# A nanobody against a Geodermatophilaceae DUF4440 protein

The surface covered by this nanobody combined a helix, neighboring strands and several loops, including a proline-rich stretch near the C-terminus. The target was a DUF4440 domain-containing protein from Geodermatophilaceae. All structures and binding outcomes here were computed, not measured.

Target sequence: MSRSHVDALNATLTQALEKNDSGLLASIYSPDARLLPPGSDPATGQGIQAYWQSVMDMGVTGGRLETVSLEERDDLAVEEGRYEMQVGSEVVDEGKYVVVHRRQPDGDWKLAIDIWNSNQSPQTPPTG

Starting nanobody: EVQLVESGGGLVQAGGSLRLSCVASGIDSFFIYAAWYRQPPGNERDWVATIFMLSTEYADSVKGRFTVSRDNAKNTLYLQMNSLEPEDTATYYCWDRFANIWGQGTLVTVSS

Predicted complex (target, then binder):
């Protein structure tokens, strides 16, 4: 997988956020993909679009993705990156991700596993 | 300047309910990462509940009785408090992670 394919998929993700288009965002994932967001159970199938629609409904209108490294073997590629999520011009979350990309039977690449976590941690001590 | 303003506190009998509100002004925070805390009289500030993205967490002492939620259109964070007990008596504060500020608090007094 070349860097240009990763760049194209990441651009589609940010475009989908800007357009409030969870269908477009879900389209970058393979049919059997797993989404592993922080603080939630894994999402699969129709749950992936539902998850991203909920993110958009909270007011997230944009994001920025920066690939840190990309390692490809045959029909798999592993991308490590950094992200920001935005409401308007304001960054409201930032963190890091790992995405496993998989070549599909038609030759296109899709996200197969998408995991991220925020650089935000609880600022207050836990009680009890 | 960014401000958080809590409201909805008051005097309520044990077993009663209150809904607290926290309104943010000065930014469009939407409370992506926010929390409720409380400070009982003469004690330290204790964590009550957190909301982050689509996830919620609660202190054991309030789980099942309290619910945190948000209304993005009103830039407001809520704490629904049911089955109130005298030990819930405290000044309640909201906190927004990204603004990293606290509100001024709203007093809840639960009488037996």
């Amino acid at each position: 997988m070349s860097r240009s394919h990763v760049d194209a998929l990441n651009a589609t993700l940010t475009q989908a956020l800007e357009k409030n288009d969870s269908g477009l965002l879900a389209s970058i994932y393979s049919p059997d993909a797993r989404l592993l967001p922080p603080g939630s159970d894994p999402a699969t199938g129709q749950g992936i679009q539902a998850y991203w629609q909920s993110v958009m409904d909270m007011g997230v209108t944009g994001g920025r993705l920066e690939t840190v490294s990309l390692e490809e073997r045959d029909d798999l590629a592993v991308e490590e990156g950094r992200y920001e999520m935005q409401v308007g011009s304001e960054v409201v979350d930032e963190g890091k991700y790992v995405v496993v990309h998989r070549r599909q039977p038609d030759g296109d690449w899709k996200l197969a596993i998408d995991i991220w976590n925020s650089n935000q941690s609880p600022q207050t001590p836990p009680t009890g | 300047e960014v401000q958080l303003v809590e409201s909805g506190g008051g005097l309520v009998q044990a077993g009663g309910s209150l809904r607290l509100s926290c309104v943010a002004s000065g930014i469009d925070s939407f409370f992506i990462y926010a929390a409720w805390y409380r400070q009982p009289p003469g004690n330290e500030r204790d964590w009550v509940a957190t909301i982050f993205m689509l996830s919620t967490e609660y202190a054991d002492s309030v789980k099942g009785r309290f619910t945190v939620s948000r209304d993005n259109a009103k830039n407001t964070l809520y704490l629904q408090m049911n089955s109130l007990e005298p030990e819930d008596t405290a000044t309640y504060y909201c906190w927004d992670r990204f603004a990293n500020i606290w509100g001024q608090g709203t007093l809840v007094t639960v009488s037996s």

Numbering runs sequentially along each chain, without an antibody scheme. Substitutions always refer to the binder, and each design was built on and compared with the parent, the best design up to that point.

## The CDRs along the strands and C-terminal loop

After I27K+Y33L, predicted affinity was about the same as the parent's. In CDR1, K27 formed a salt bridge with target E90 where isoleucine had made no steady contact. Y33 had packed against target Q120, whereas leucine only grazed that loop. A gain and a loss may have cancelled, and the parent stayed.

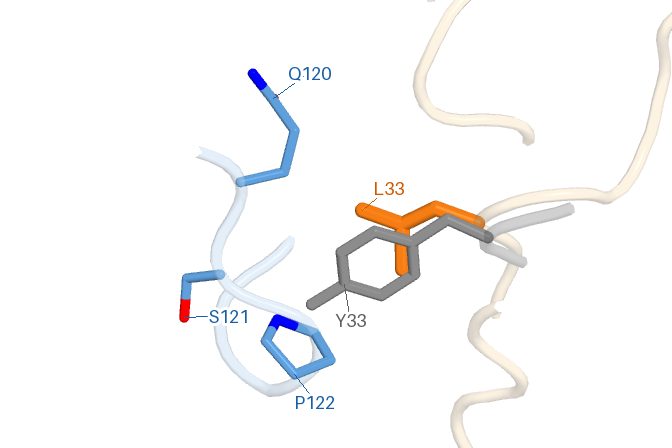
Y33L beside target Q120, S121 and P122, with the old side chain gray, the new one orange and target residues blue. Dashes in these pictures mark polar contacts in a single prediction; some don't hold up in repeat predictions, and the text doesn't count them.

D28A+F52W kept modelled binding steady and was not adopted. CDR1 position 28 had no lasting contact either way. In CDR2, F52 had rested on target D93 and S118; tryptophan kept S118 and traded D93 for P38, suggesting room for a larger aromatic ring.

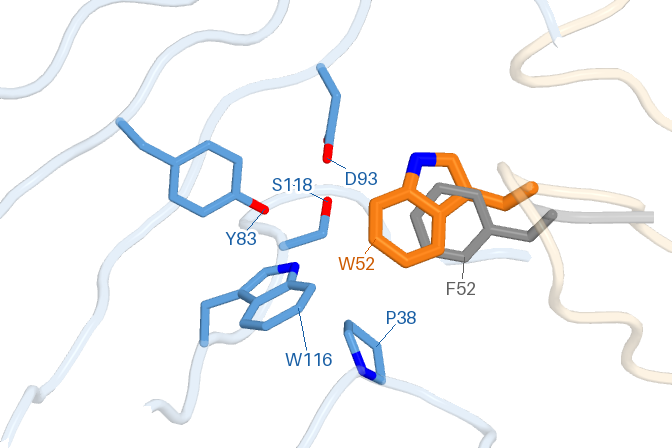
F52W with target P38, D93, W116 and S118.

The binder bearing Y33E+R97S was predicted to stick about as well as the parent, which remained. E33 exchanged tyrosine's packing on target Q120 for a hydrogen bond to the target's Q123 backbone. In CDR3, S97 lacked arginine's hydrogen bond to target Q120. This loop seemed to accept alternative polar contacts.

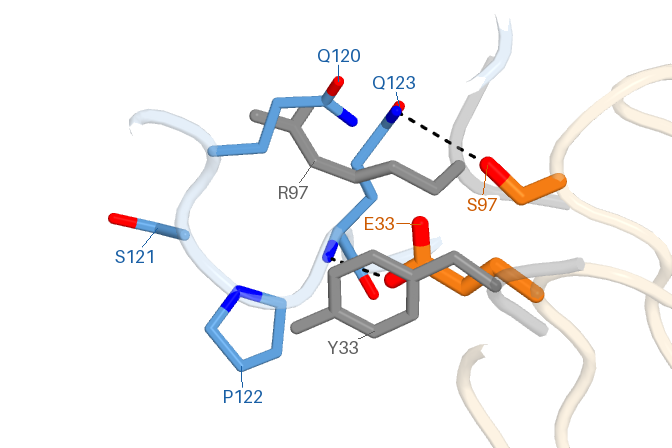
Y33E+R97S with target Q120 through Q123.

With Y33R+M53L in place, the binder was predicted to outbind the parent, and it became the new parent. R33 hydrogen-bonded to target S118 instead of packing on Q120. In CDR2, L53 kept methionine's contacts with target V55 and M85 and exchanged M58 for W116. A long hydrogen-bond donor and a branched hydrophobe plausibly suited these sites, but their contributions could not be separated.

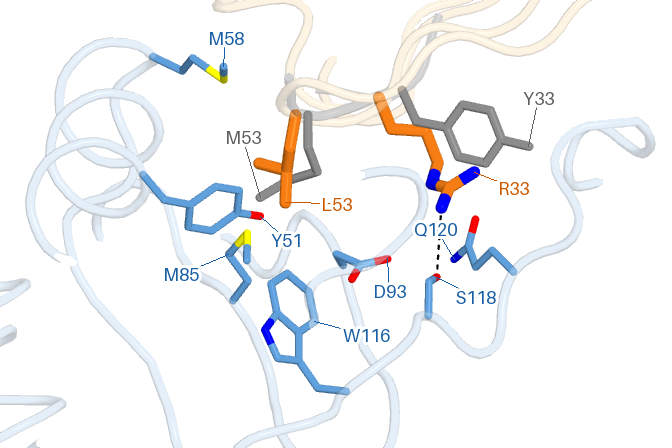
Y33R+M53L with target M58, M85, W116, S118 and Q120.

## CDR2 and the helix face

Prediction placed F52V+L54A far below the parent, with no reliable bound arrangement. F52 had covered target P38, D93 and S118, while its CDR2 neighbor L54 lay against Y51, S54 and M58 of the target helix. Shrinking both side chains probably removed too much packing.

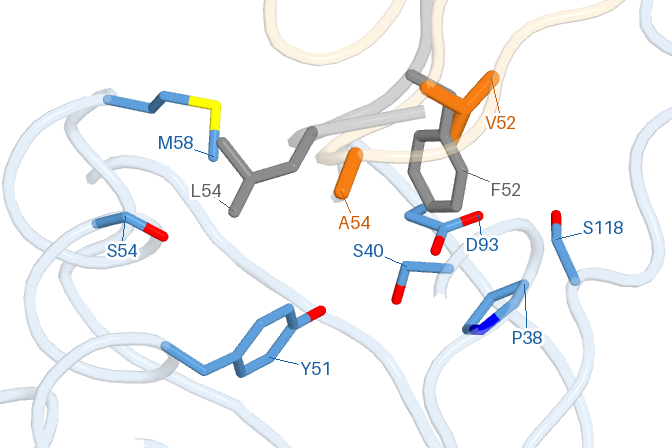
F52V+L54A with target P38, Y51, S54, M58, D93 and S118.

After S29G+T50N+S55A+N100D, predicted affinity was higher, and this design became the parent. In CDR1, G29 came lightly against target M58 and V87. In CDR2, N50 gave up threonine's hydrogen bond to the backbone of target P122, and A55 sat on target G39 as serine had. CDR3's D100 lost a faint touch on target P126. Framework N72 regained a hydrogen bond to the backbone of target D57, lost with Y33R+M53L. These mixed changes did not clearly explain the gain.

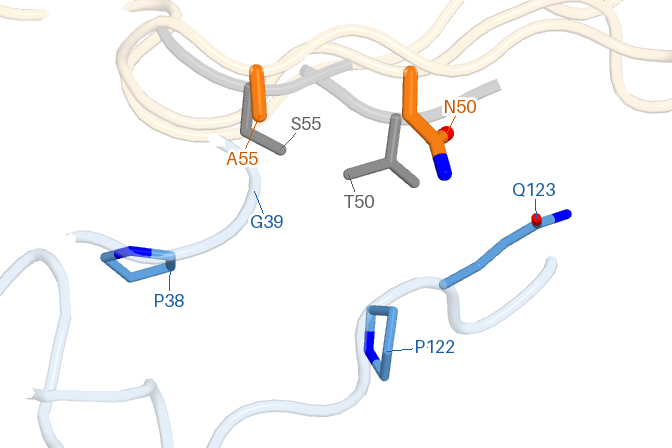
S55A+T50N with target P38, G39, P122 and Q123.

## CDR1 and CDR3 around target V92

I32L+R33M+F52M+F98W sharply lowered modelled binding and left the binder's placement uncertain. In the parent, I32 and CDR3's F98 had both packed on target V92, and R33 had hydrogen-bonded to target S118 and Q120. Methionine could replace neither arginine's donor groups nor the flat ring of F52, though no single cause was isolated.

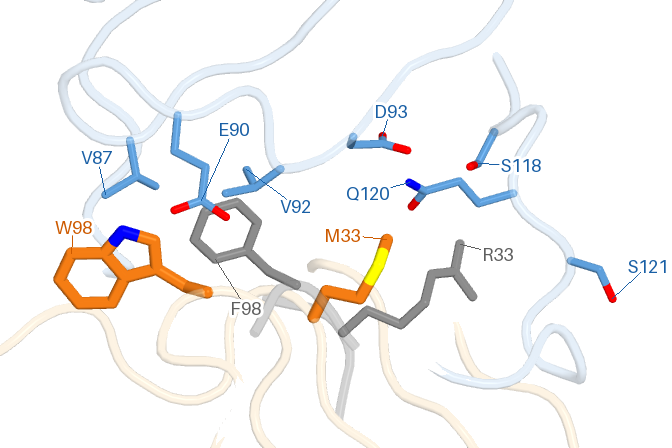
R33M+F98W with target E90, V92, D93, S118 and Q120.

The binder bearing I32Y+N50R+F52I+R97H was predicted to stick far worse than the parent, and no dependable complex emerged. N50 and R97 had only brushed the target's C-terminal loop, while I32 and F52 had supplied real packing. Crowding by tyrosine near target M58 and V92, or loss of the ring at 52, could have been responsible.

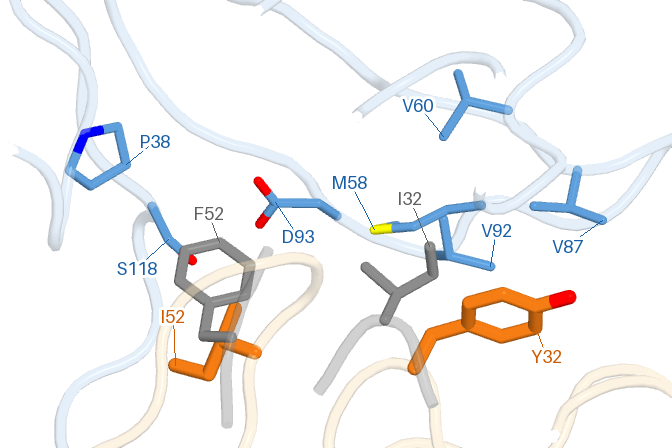
I32Y+F52I with target P38, M58, V92, D93 and S118.

With D28R+F30S in place, the model had the binder outbinding the parent, and both CDR1 substitutions were carried forward. R28 skimmed target V87 as aspartate had, and S30 grazed target M58 where phenylalanine had no steady contact left. L53 recovered packing on target W116. The direct contacts explained little, so the benefit may have come through loop shape or overall charge.

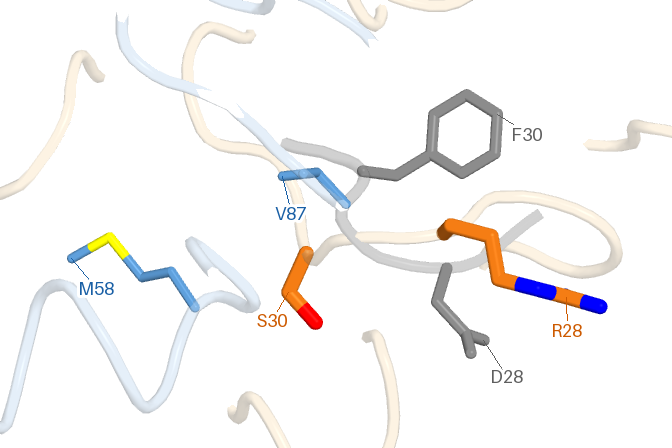
D28R+F30S with target M58 and V87.

## The polar patch at target D93 and its surroundings

R33V+F98W ranked far below the parent in predicted binding. By now R33 made a salt bridge with target D93 and hydrogen bonds to target S118 and the Q120 backbone; valine merely packed on D93. W98 added hydrogen bonds to target E90 and the V91 backbone, which apparently could not compensate for losing arginine's network.

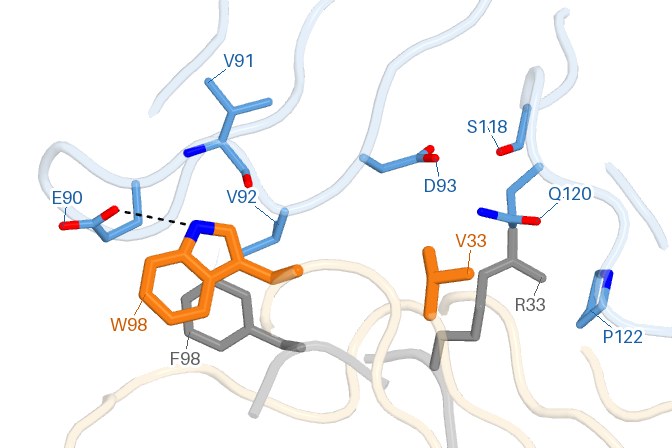
R33V+F98W with target E90, V91, V92, D93, S118 and Q120.

After I32L+N50T+A55S+A99P, predicted affinity was much lower. Position 32 shifted from target V92 to M58, T50 restored the hydrogen bond to the backbone of target P122, and S55 stayed on target G39. CDR3 position 99 remained out of steady contact. Meanwhile F52 lost target P38 and S118, hinting at a less favorable seating of the binder.

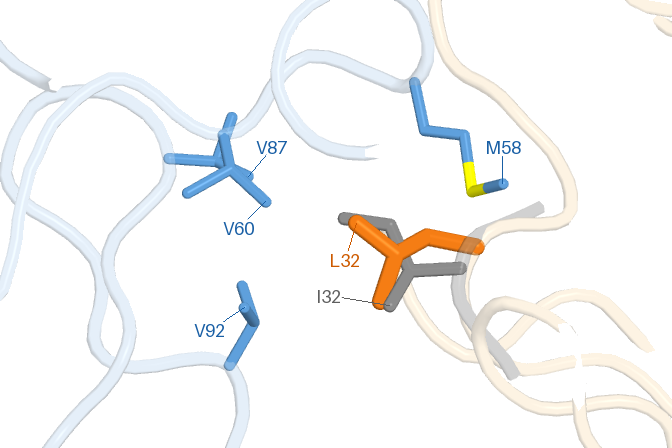
I32L with target M58, V60, V87 and V92.

S30R+R33Y greatly reduced computed binding. R30 lost serine's slight contact with target M58. Y33 packed on target D93 and S118 and hydrogen-bonded to D93, but a neutral ring could not form the salt bridge, and the bonds to target S118 and Q120 disappeared. That loss seemed the likelier cause.

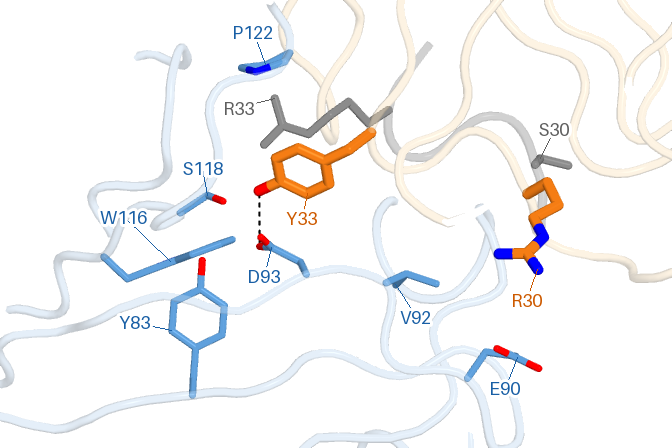
S30R+R33Y with target V92, D93, W116 and S118.

The binder bearing R33Y+L53V+W95I+F98Y was expected to stick much worse than the parent and could not be placed with confidence. Besides removing arginine, it shortened L53, which had reached target M85 and W116, and CDR3's W95, which had lain on target Q123 and P125. It also added a hydroxyl to the ring beside target V92. Any of these could have contributed.

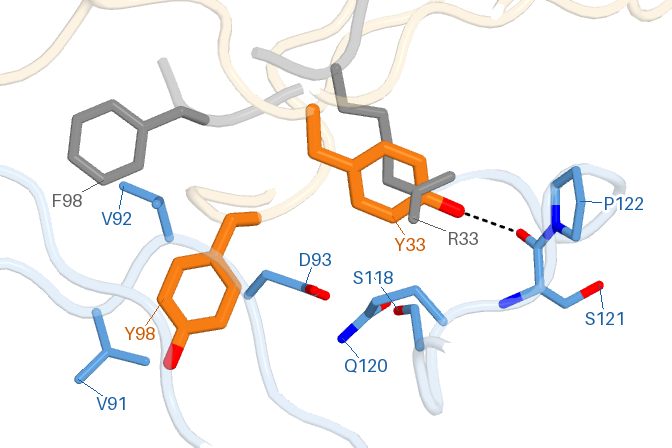
R33Y+F98Y with target V91, V92, D93, S118 and Q120.

With F52Y+R97F in place, the binder was predicted to underperform the parent. Y52 kept phenylalanine's packing and added hydrogen bonds to target Y83 and D93. However, F97 lost arginine's hydrogen bond to target Q123, and L53 left target W116. The new bonds may not have repaid those losses and the cost of stripping water from a hydroxyl.

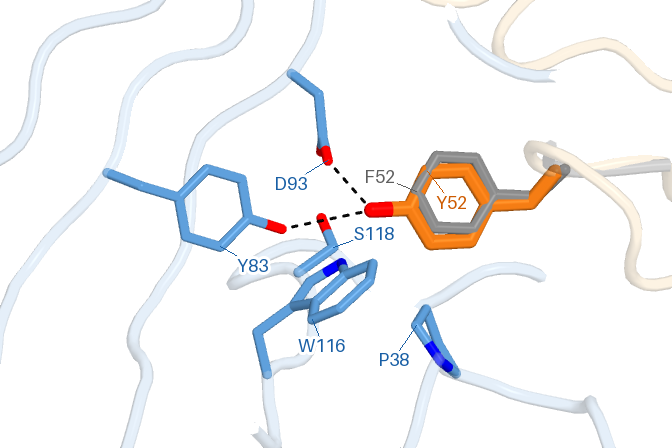
F52Y with target P38, Y83, D93, W116 and S118.

## The hydrophobic site between helix and strands

The computed ranking put R33K+L53Y far below the parent. Lysine retained the charge and hydrogen-bonded to target Q120 and the V92 backbone, but made neither the D93 salt bridge nor the S118 bond. Y53 kept target M85, lost W116 and itself hydrogen-bonded to D93. Lysine may have lacked arginine's broad set of donors, or tyrosine may have competed for the aspartate.

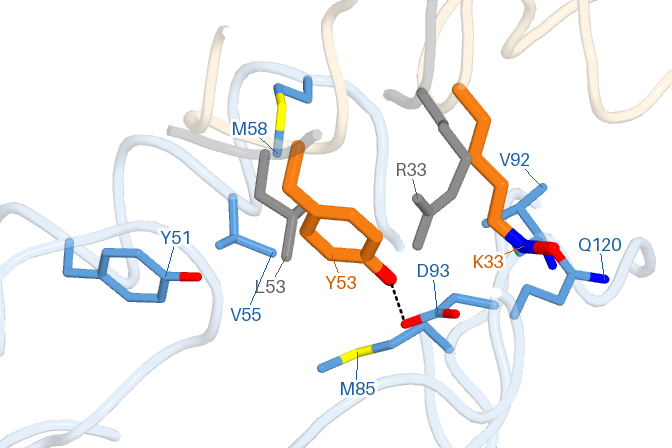
R33K+L53Y with target M58, M85, V92, D93 and Q120.

After L54D+A55N, predicted affinity fell steeply and the model found no convincing binding mode. L54 had packed on target Y51, S54 and M58, and A55 on target G39. Aspartate probably suited that largely nonpolar helix face poorly, and asparagine may have crowded the glycine.

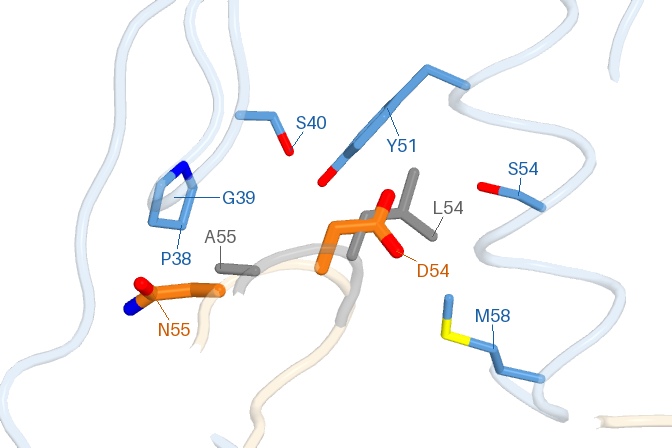
L54D+A55N with target G39, Y51, S54 and M58.

## What this target wants from a binder

The best design carried D28R+S29G+F30S+Y33R+T50N+M53L+S55A+N100D. Its predicted binding was far better than the starting nanobody's, with moderate confidence in the interface.

Final nanobody: EVQLVESGGGLVQAGGSLRLSCVASGIRGSFIRAAWYRQPPGNERDWVANIFLLATEYADSVKGRFTVSRDNAKNTLYLQMNSLEPEDTATYYCWDRFADIWGQGTLVTVSS

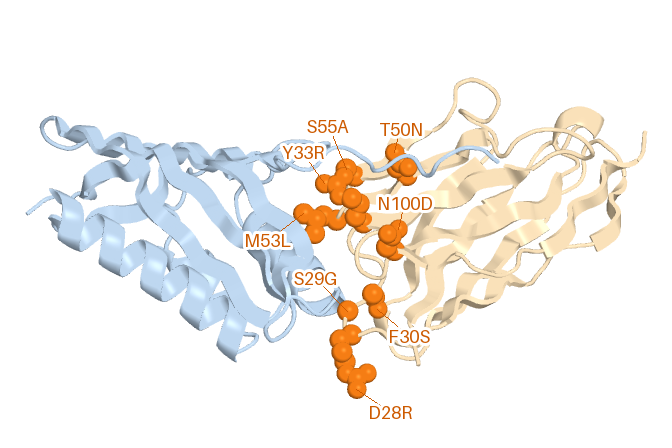
The final complex, with the target pale blue, the binder pale orange and side chains differing from the start as orange spheres.

The predictions favored arginine at binder position 33, linking target D93, S118 and Q120. Leucine and glutamate were tolerated there early on, but once arginine was established, every design replacing it fared far worse, always alongside other substitutions.

In CDR2, they favored an aromatic ring at 52 over target P38 and S118, preferably phenylalanine, though tryptophan was tolerated. They also favored leucine at 53 against target M85 and W116, leucine at 54 on the helix, and a small residue at 55 against target G39. Around this core, I32 and F98 packed on target V92, W95 and R97 engaged the C-terminal loop, and framework residues touched target D57, M58 and P125.

The modelled results argued against nonaromatic residues at 52, small or charged ones at 54, and trading established packing or the salt bridge for extra hydrogen bonds. Because substitutions always came in groups, these single-position preferences remain inferences.